The target is an AA1-like domain-containing protein from Aspergillaceae: MRPSFFAVALSFAGACFAAPATESQKWPYSIGDLSLKHLIESDTFDLVWTVTSRGPTGDDLGSTTCHTAWNNGSTPNGPKNPEACFDTAYKYWFPTGASDLESFEIVIEGPEGSATTTIEAGPKYQCGPYTGTIGNIDKECKTTNGGEFYLHQ

The starting design is a 70-residue minibinder: MSESSEEFSEFFYSEIYRAFRRVYELFRKNRANSPELRRILRMLQKARFEDDYSEEVLEKILELLAEFMQ

This is the structural model for those sequences.
């Protein structure tokens, strides 16, 4: 009996390794837990939010807190003066300022590149009179219903 | 001793914002690369967002911050 060479037919059902088109991350960040308070005595706005890096399936790749404050009648930082979040890999600015507290744009520059969104009043973000217990606060805007704003490139 | 609830809340609000600024400066100086500061920051943000300025919450936050600053 002599060994015969078998031609093994390999079935490559779905085993394609052709170079796929690289998909850029279209929504690399989200903003949540955003709150703005107006402080009466100093006449200032104080804004805090969380930036989360998002993977392709929306998974949390890491987050940081960002904070800024400005005097009423002025604006927060613009594009020529980006400011760092608490994690300095993340920077932010407000391309059109924030004089309209119910509609303002935020840009984030971070590990996944730059992206933007508009924070605007609706189901996910609302402004109104402050109803809490702090007498030095008279206005509050905050994300509602677990609302998040996904940033796009 | 006992103040109006509005005056007591003003004290807690002031302490929360002071703690926020201290944590922010520590992060800027690269001293904030620690799990303890990240935890304190998250507690501060949650308290601010929920308007939960109970004496217990504030005392815990300030205690943790003081221990970190030693």

The site is a face of target strands carrying S35, K37, D46, V48, T50, T65 and H67, bordered by loops holding D33, F86 and I134. The binder lays two helices against it. All structures and binding effects here are computed estimates, which only experiments could confirm.

Step 1. Predicted binding verdict, Y to Q at position 17 and F to Q at position 20 in the binder: worsened. These helix 1 rings rest against the target, Y17 at D46 and F20 at V48 and F86. The variant has no reliable pose, perhaps because polar glutamines cover that surface poorly.

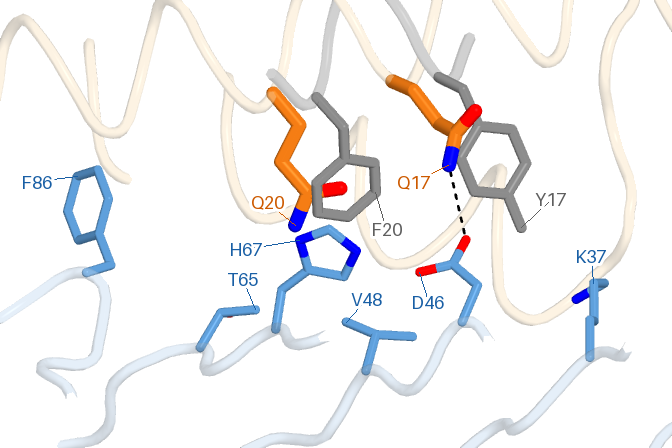
Y to Q at 17 and F to Q at 20 near target D46, V48 and F86, with old side chains gray, new ones orange and target residues blue. Each close-up shows one of several predicted models, with close polar atoms joined by dashes; some don't hold up in repeat predictions, and the text doesn't count them.

Step 2. Y to N at position 17 with F to L at position 27 is a predicted regression from the running best. The pose shifts, and in helix 1, N17 meets target F86 instead of D46. L27 loses hold of F86, as do binder V23 and L41, suggesting that the smaller side chains unsettle the hydrophobic cluster there.

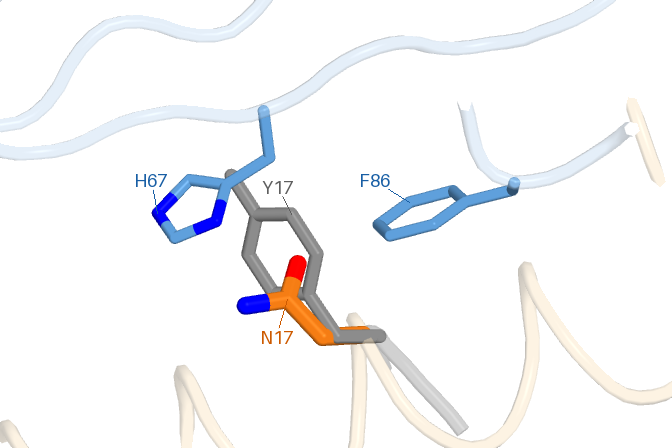
Y to N at 17 near target H67 and F86, with the old binder laid onto the new pose.

Step 3. R to H at position 42 with R to K at position 48 greatly weakens predicted binding. In helix 2, R42 has no lasting target contact, whereas R48 hydrogen-bonds to target S35 and forms a salt bridge with D46. No dependable pose emerges. Lysine keeps the charge but may lack the reach and hydrogen-bonding range of arginine.

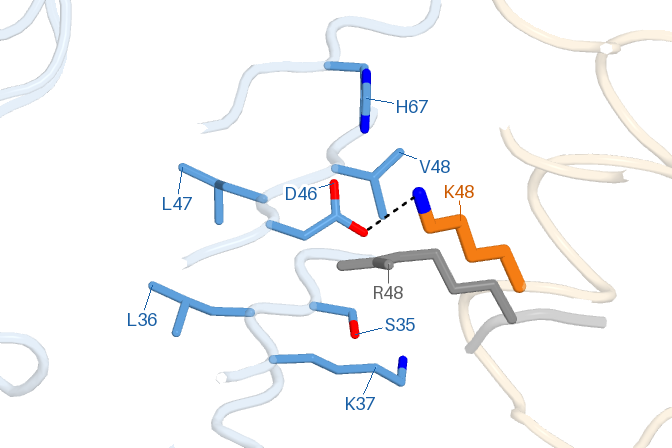
R to K at 48 beside target S35, K37 and D46.

Step 4. Following F to M at position 12 and Y to Q at position 24, the target is expected to be bound better than by the running best. In helix 1, neither residue at 12 steadily touches the target, and Q24 lies against target F86 as the tyrosine does. Binder Y13 gains a hydrogen bond to target D46, while Q45 loses one to T65. These contacts do not clearly explain the gain. Both mutations carry forward.

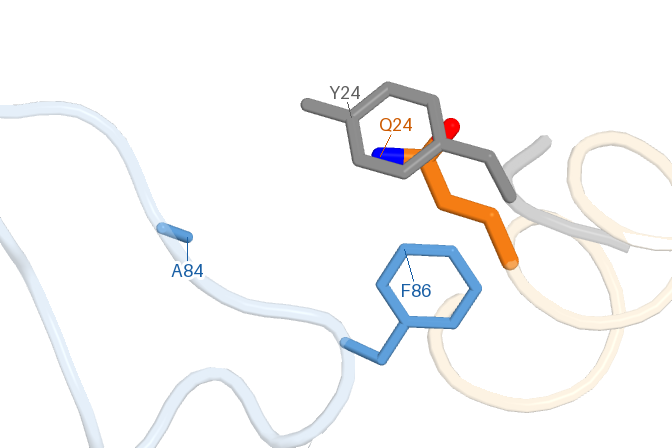
Y to Q at 24 beside target A84 and F86.

Step 5. S to V at position 9 with R to V at position 42 probably leaves the binder binding less tightly, by prediction. S9, in helix 1, hydrogen-bonds to target T133; valine has no hydroxyl and leans on I134 instead. V42 gives up the arginine's faint contact with target S63. The lost hydrogen bond may contribute.

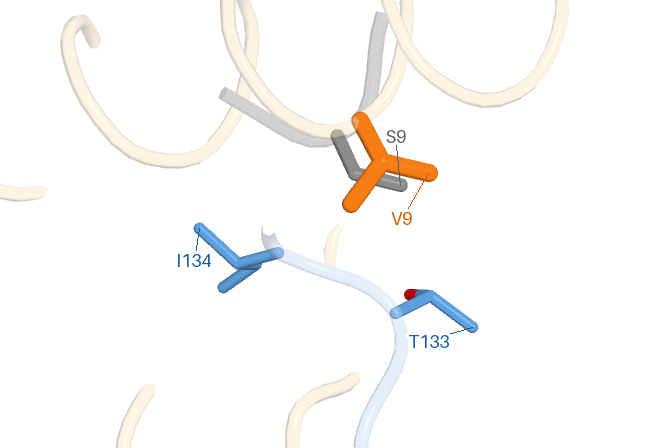
S to V at 9 beside target T133 and I134.

Step 6. With Q to F at position 45 and R to K at position 48 in place, the modelled binder falls far below the running best. Q45, in helix 2, hydrogen-bonds to target T50 and the D33 backbone, which a phenyl ring cannot do. With R48's network also disturbed, no credible pose is found, and either mutation could be responsible.

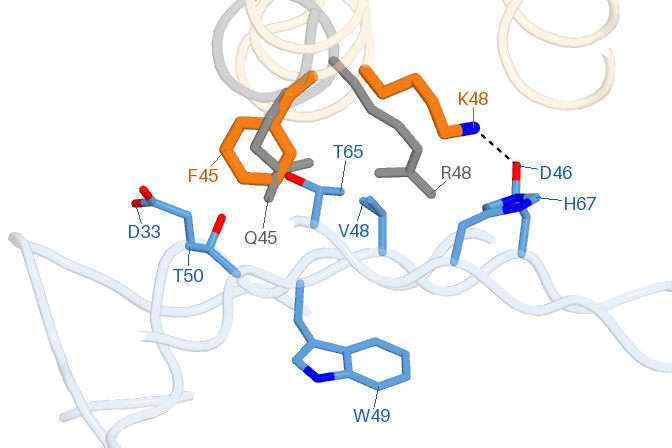
Q to F at 45 and R to K at 48 near target D33, D46 and T50.

Step 7. Predicted binding verdict, F to Y at position 20 and R to K at position 21: worsened. In helix 1, Y20 keeps the contact with target F86, and K21 grazes target H67 where the arginine has no steady partner. The contacts leave the decline unexplained, though a hydroxyl may be awkward in this hydrophobic cluster.

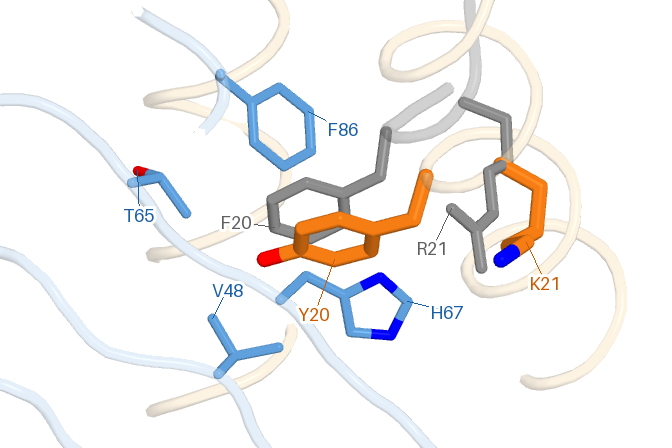
F to Y at 20 and R to K at 21 near target H67 and F86.

Step 8. Y to L at position 13 with R to W at position 48 brings essentially no predicted change from the running best. L13, in helix 1, retains target I134 and I137 but loses K37 and the hydrogen bond to D46. W48 lacks the salt bridge, yet hydrogen-bonds to target S35 and covers K37, D46 and V48, while binder Q45 regains T65. A large ring with a hydrogen-bond donor seemingly can stand in for arginine here. Neither mutation is kept.

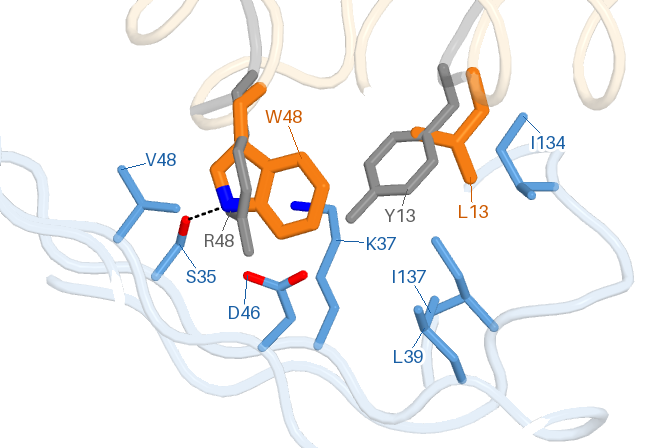
Y to L at 13 and R to W at 48 near target S35, D46 and I134.

Step 9. F to V at position 20 with F to A at position 49 sharply weakens computed binding. F20 adjoins target F86, and F49, in helix 2, lies across target D33, L34, S35 and K142. Shrinking both removes surface from each helix, which may be why no trustworthy pose results.

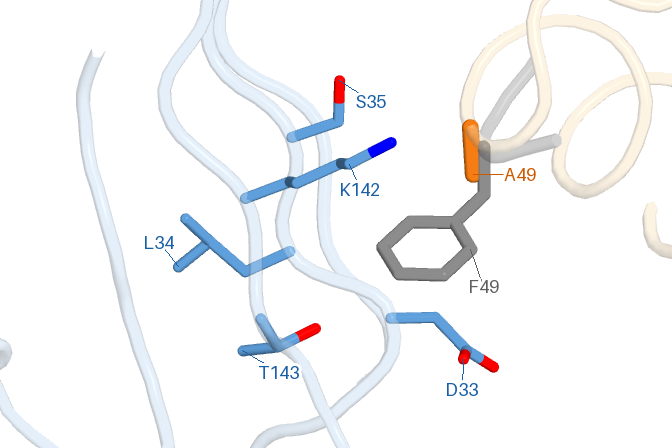
F to A at 49 beside target D33, S35 and K142.

Step 10. Following E to L at position 10 and R to F at position 48, the target is expected to be bound far worse than by the running best. E10, in helix 1, hydrogen-bonds to the backbone of target G135 and N136. The variant cannot be placed reliably. Unlike tryptophan, phenylalanine offers target S35 no side-chain donor, but the loss of E10 may also matter.

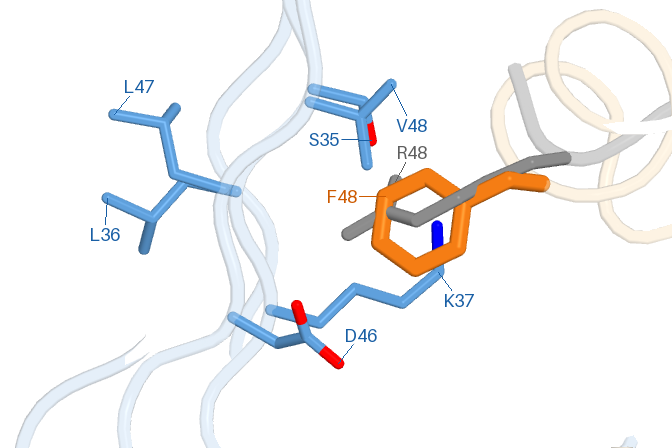
R to F at 48 beside target S35, K37 and D46.

Step 11. E to Q at position 6 with F to L at position 49 probably leaves the binder binding much less tightly, as modelled. E6, early in helix 1, hydrogen-bonds to the target G135 backbone, and F49 covers the patch around target S35. Both mutations are chemically mild, and without a settled pose the cause is unclear.

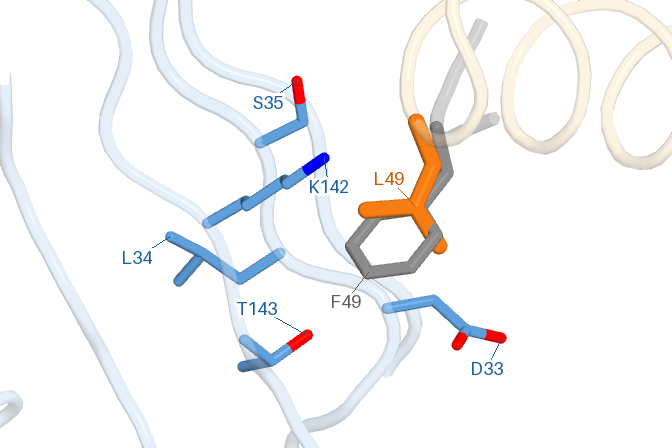
F to L at 49 beside target D33, S35 and K142.

Step 12. With F to Y at position 20 and F to W at position 27 in place, the binder is predicted to underperform the running best. Both new rings still meet target F86, and W27 adds a hydrogen bond to its backbone and a contact with D87. The added contacts bring no net benefit. Y20, shared with step 7, is a suspect but is never tested alone.

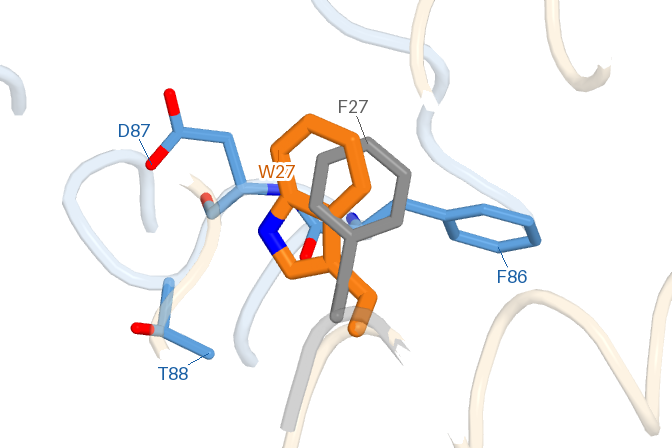
F to W at 27 beside target F86, D87 and T88.

Step 13. Predicted binding verdict, N to Y at position 33 and F to N at position 49: greatly improved. In the loop between the helices, N33 only brushes target D87, whereas Y33 settles against F86 and D87. N49 trades broad ring contact for a hydrogen bond to the target D33 backbone, staying beside S35. Binder F20 and Q24 now engage target H67, and R42 forms a salt bridge with D33, though E10 loses its backbone bonds. Fuller cover of F86 and a polar partner for a polar patch could both help. Both mutations carry forward.

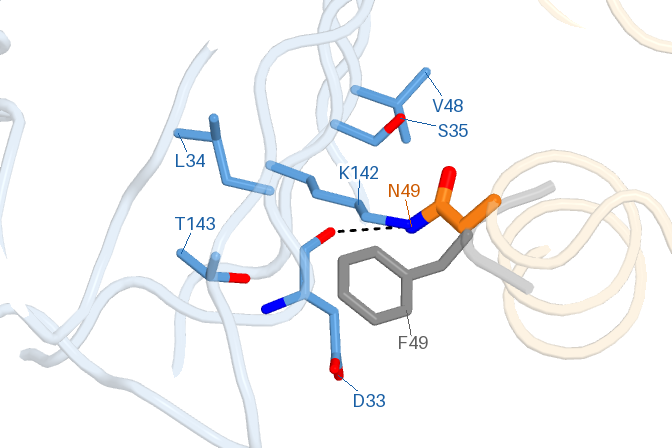
F to N at 49 beside target D33, S35 and K142.

Step 14. S to Q at position 9 with E to K at position 10 is a large predicted regression from the running best. Q9 remains against target I134, while K10 leaves it for a salt bridge with target E41. Binder R42 and Q45 also lose close contact with target T50 and T65, respectively, so the new charge pair may come at the cost of the wider fit.

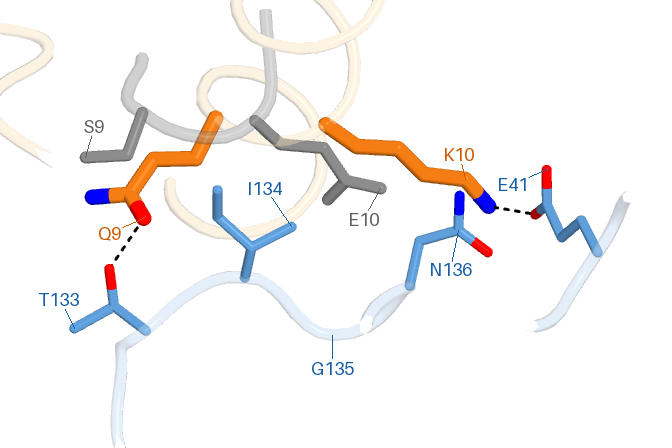
S to Q at 9 and E to K at 10 near target E41 and I134.

Step 15. Q to A at position 24 with F to Y at position 27 greatly weakens predicted binding. Both new residues still touch target F86, but alanine cannot make Q24's hydrogen bonds to the side chain and backbone of target H67. That loss is a plausible cause, although the hydroxyl of Y27 may share the blame.

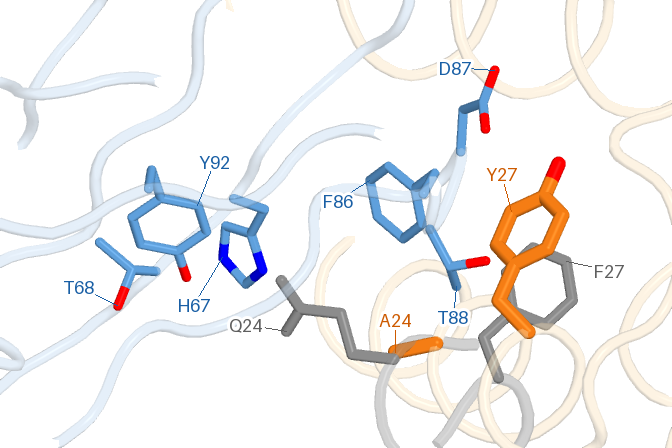
Q to A at 24 and F to Y at 27 near target H67 and F86.

Step 16. Following L to V at position 41 and R to H at position 48, the target is expected to be bound far worse than by the running best. V41, in helix 2, keeps target F86 and adds T65. H48 still bonds to target S35 but loses D46 altogether. Arginine and tryptophan both touch D46, so histidine may be too short.

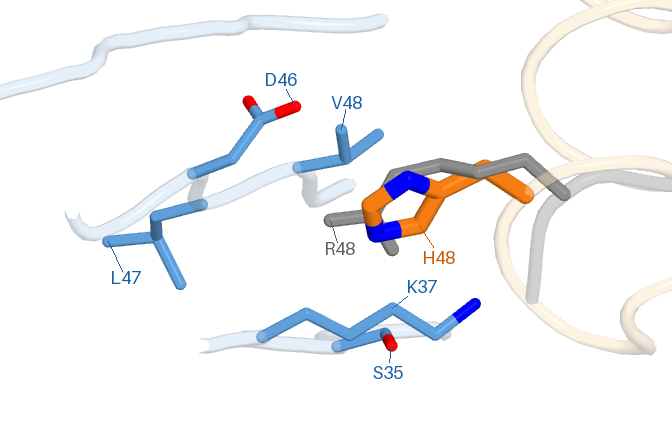
R to H at 48 beside target S35, K37 and D46.

The best design comes from step 13, carries M12, Q24, Y33 and N49, and is predicted to bind far better than the start: MSESSEEFSEFMYSEIYRAFRRVQELFRKNRAYSPELRRILRMLQKARNEDDYSEEVLEKILELLAEFMQ

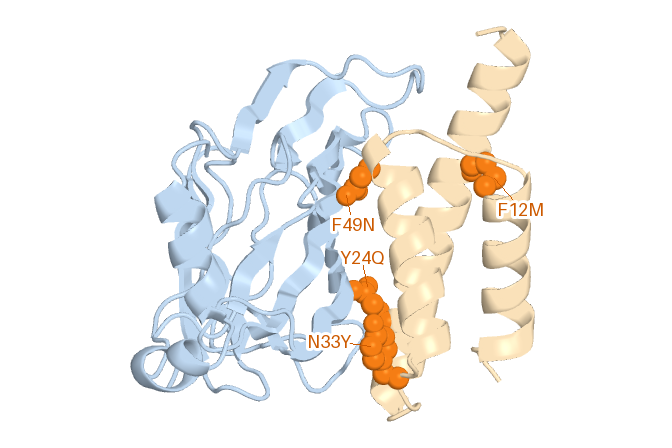
The final complex, with the target pale blue, the binder pale orange and side chains that differ from the start as orange spheres.

Because the mutations come in pairs, preferences at single positions are inferences. The predictions favor a hydrophobic cluster around target F86, built from binder F20, V23, F27, Y33 and L41, with tyrosines at 13 and 17 covering target I134 and D46. On the strands they favor hydrogen-bonding side chains: binder Q24 for target H67, Q45 for T50 and T65, and N49 for the D33 backbone. Binder R42 and D51 supply charge partners for target D33 and K37. Position 48 appears to need a large donor spanning target S35 to D46, meaning arginine or possibly tryptophan.

The predictions disfavor variants with lysine, histidine or phenylalanine at 48, smaller residues at 17 or 20, tyrosine at 20, or alanine at 24. They also favor leaving S9 and E10 in place beside target I134.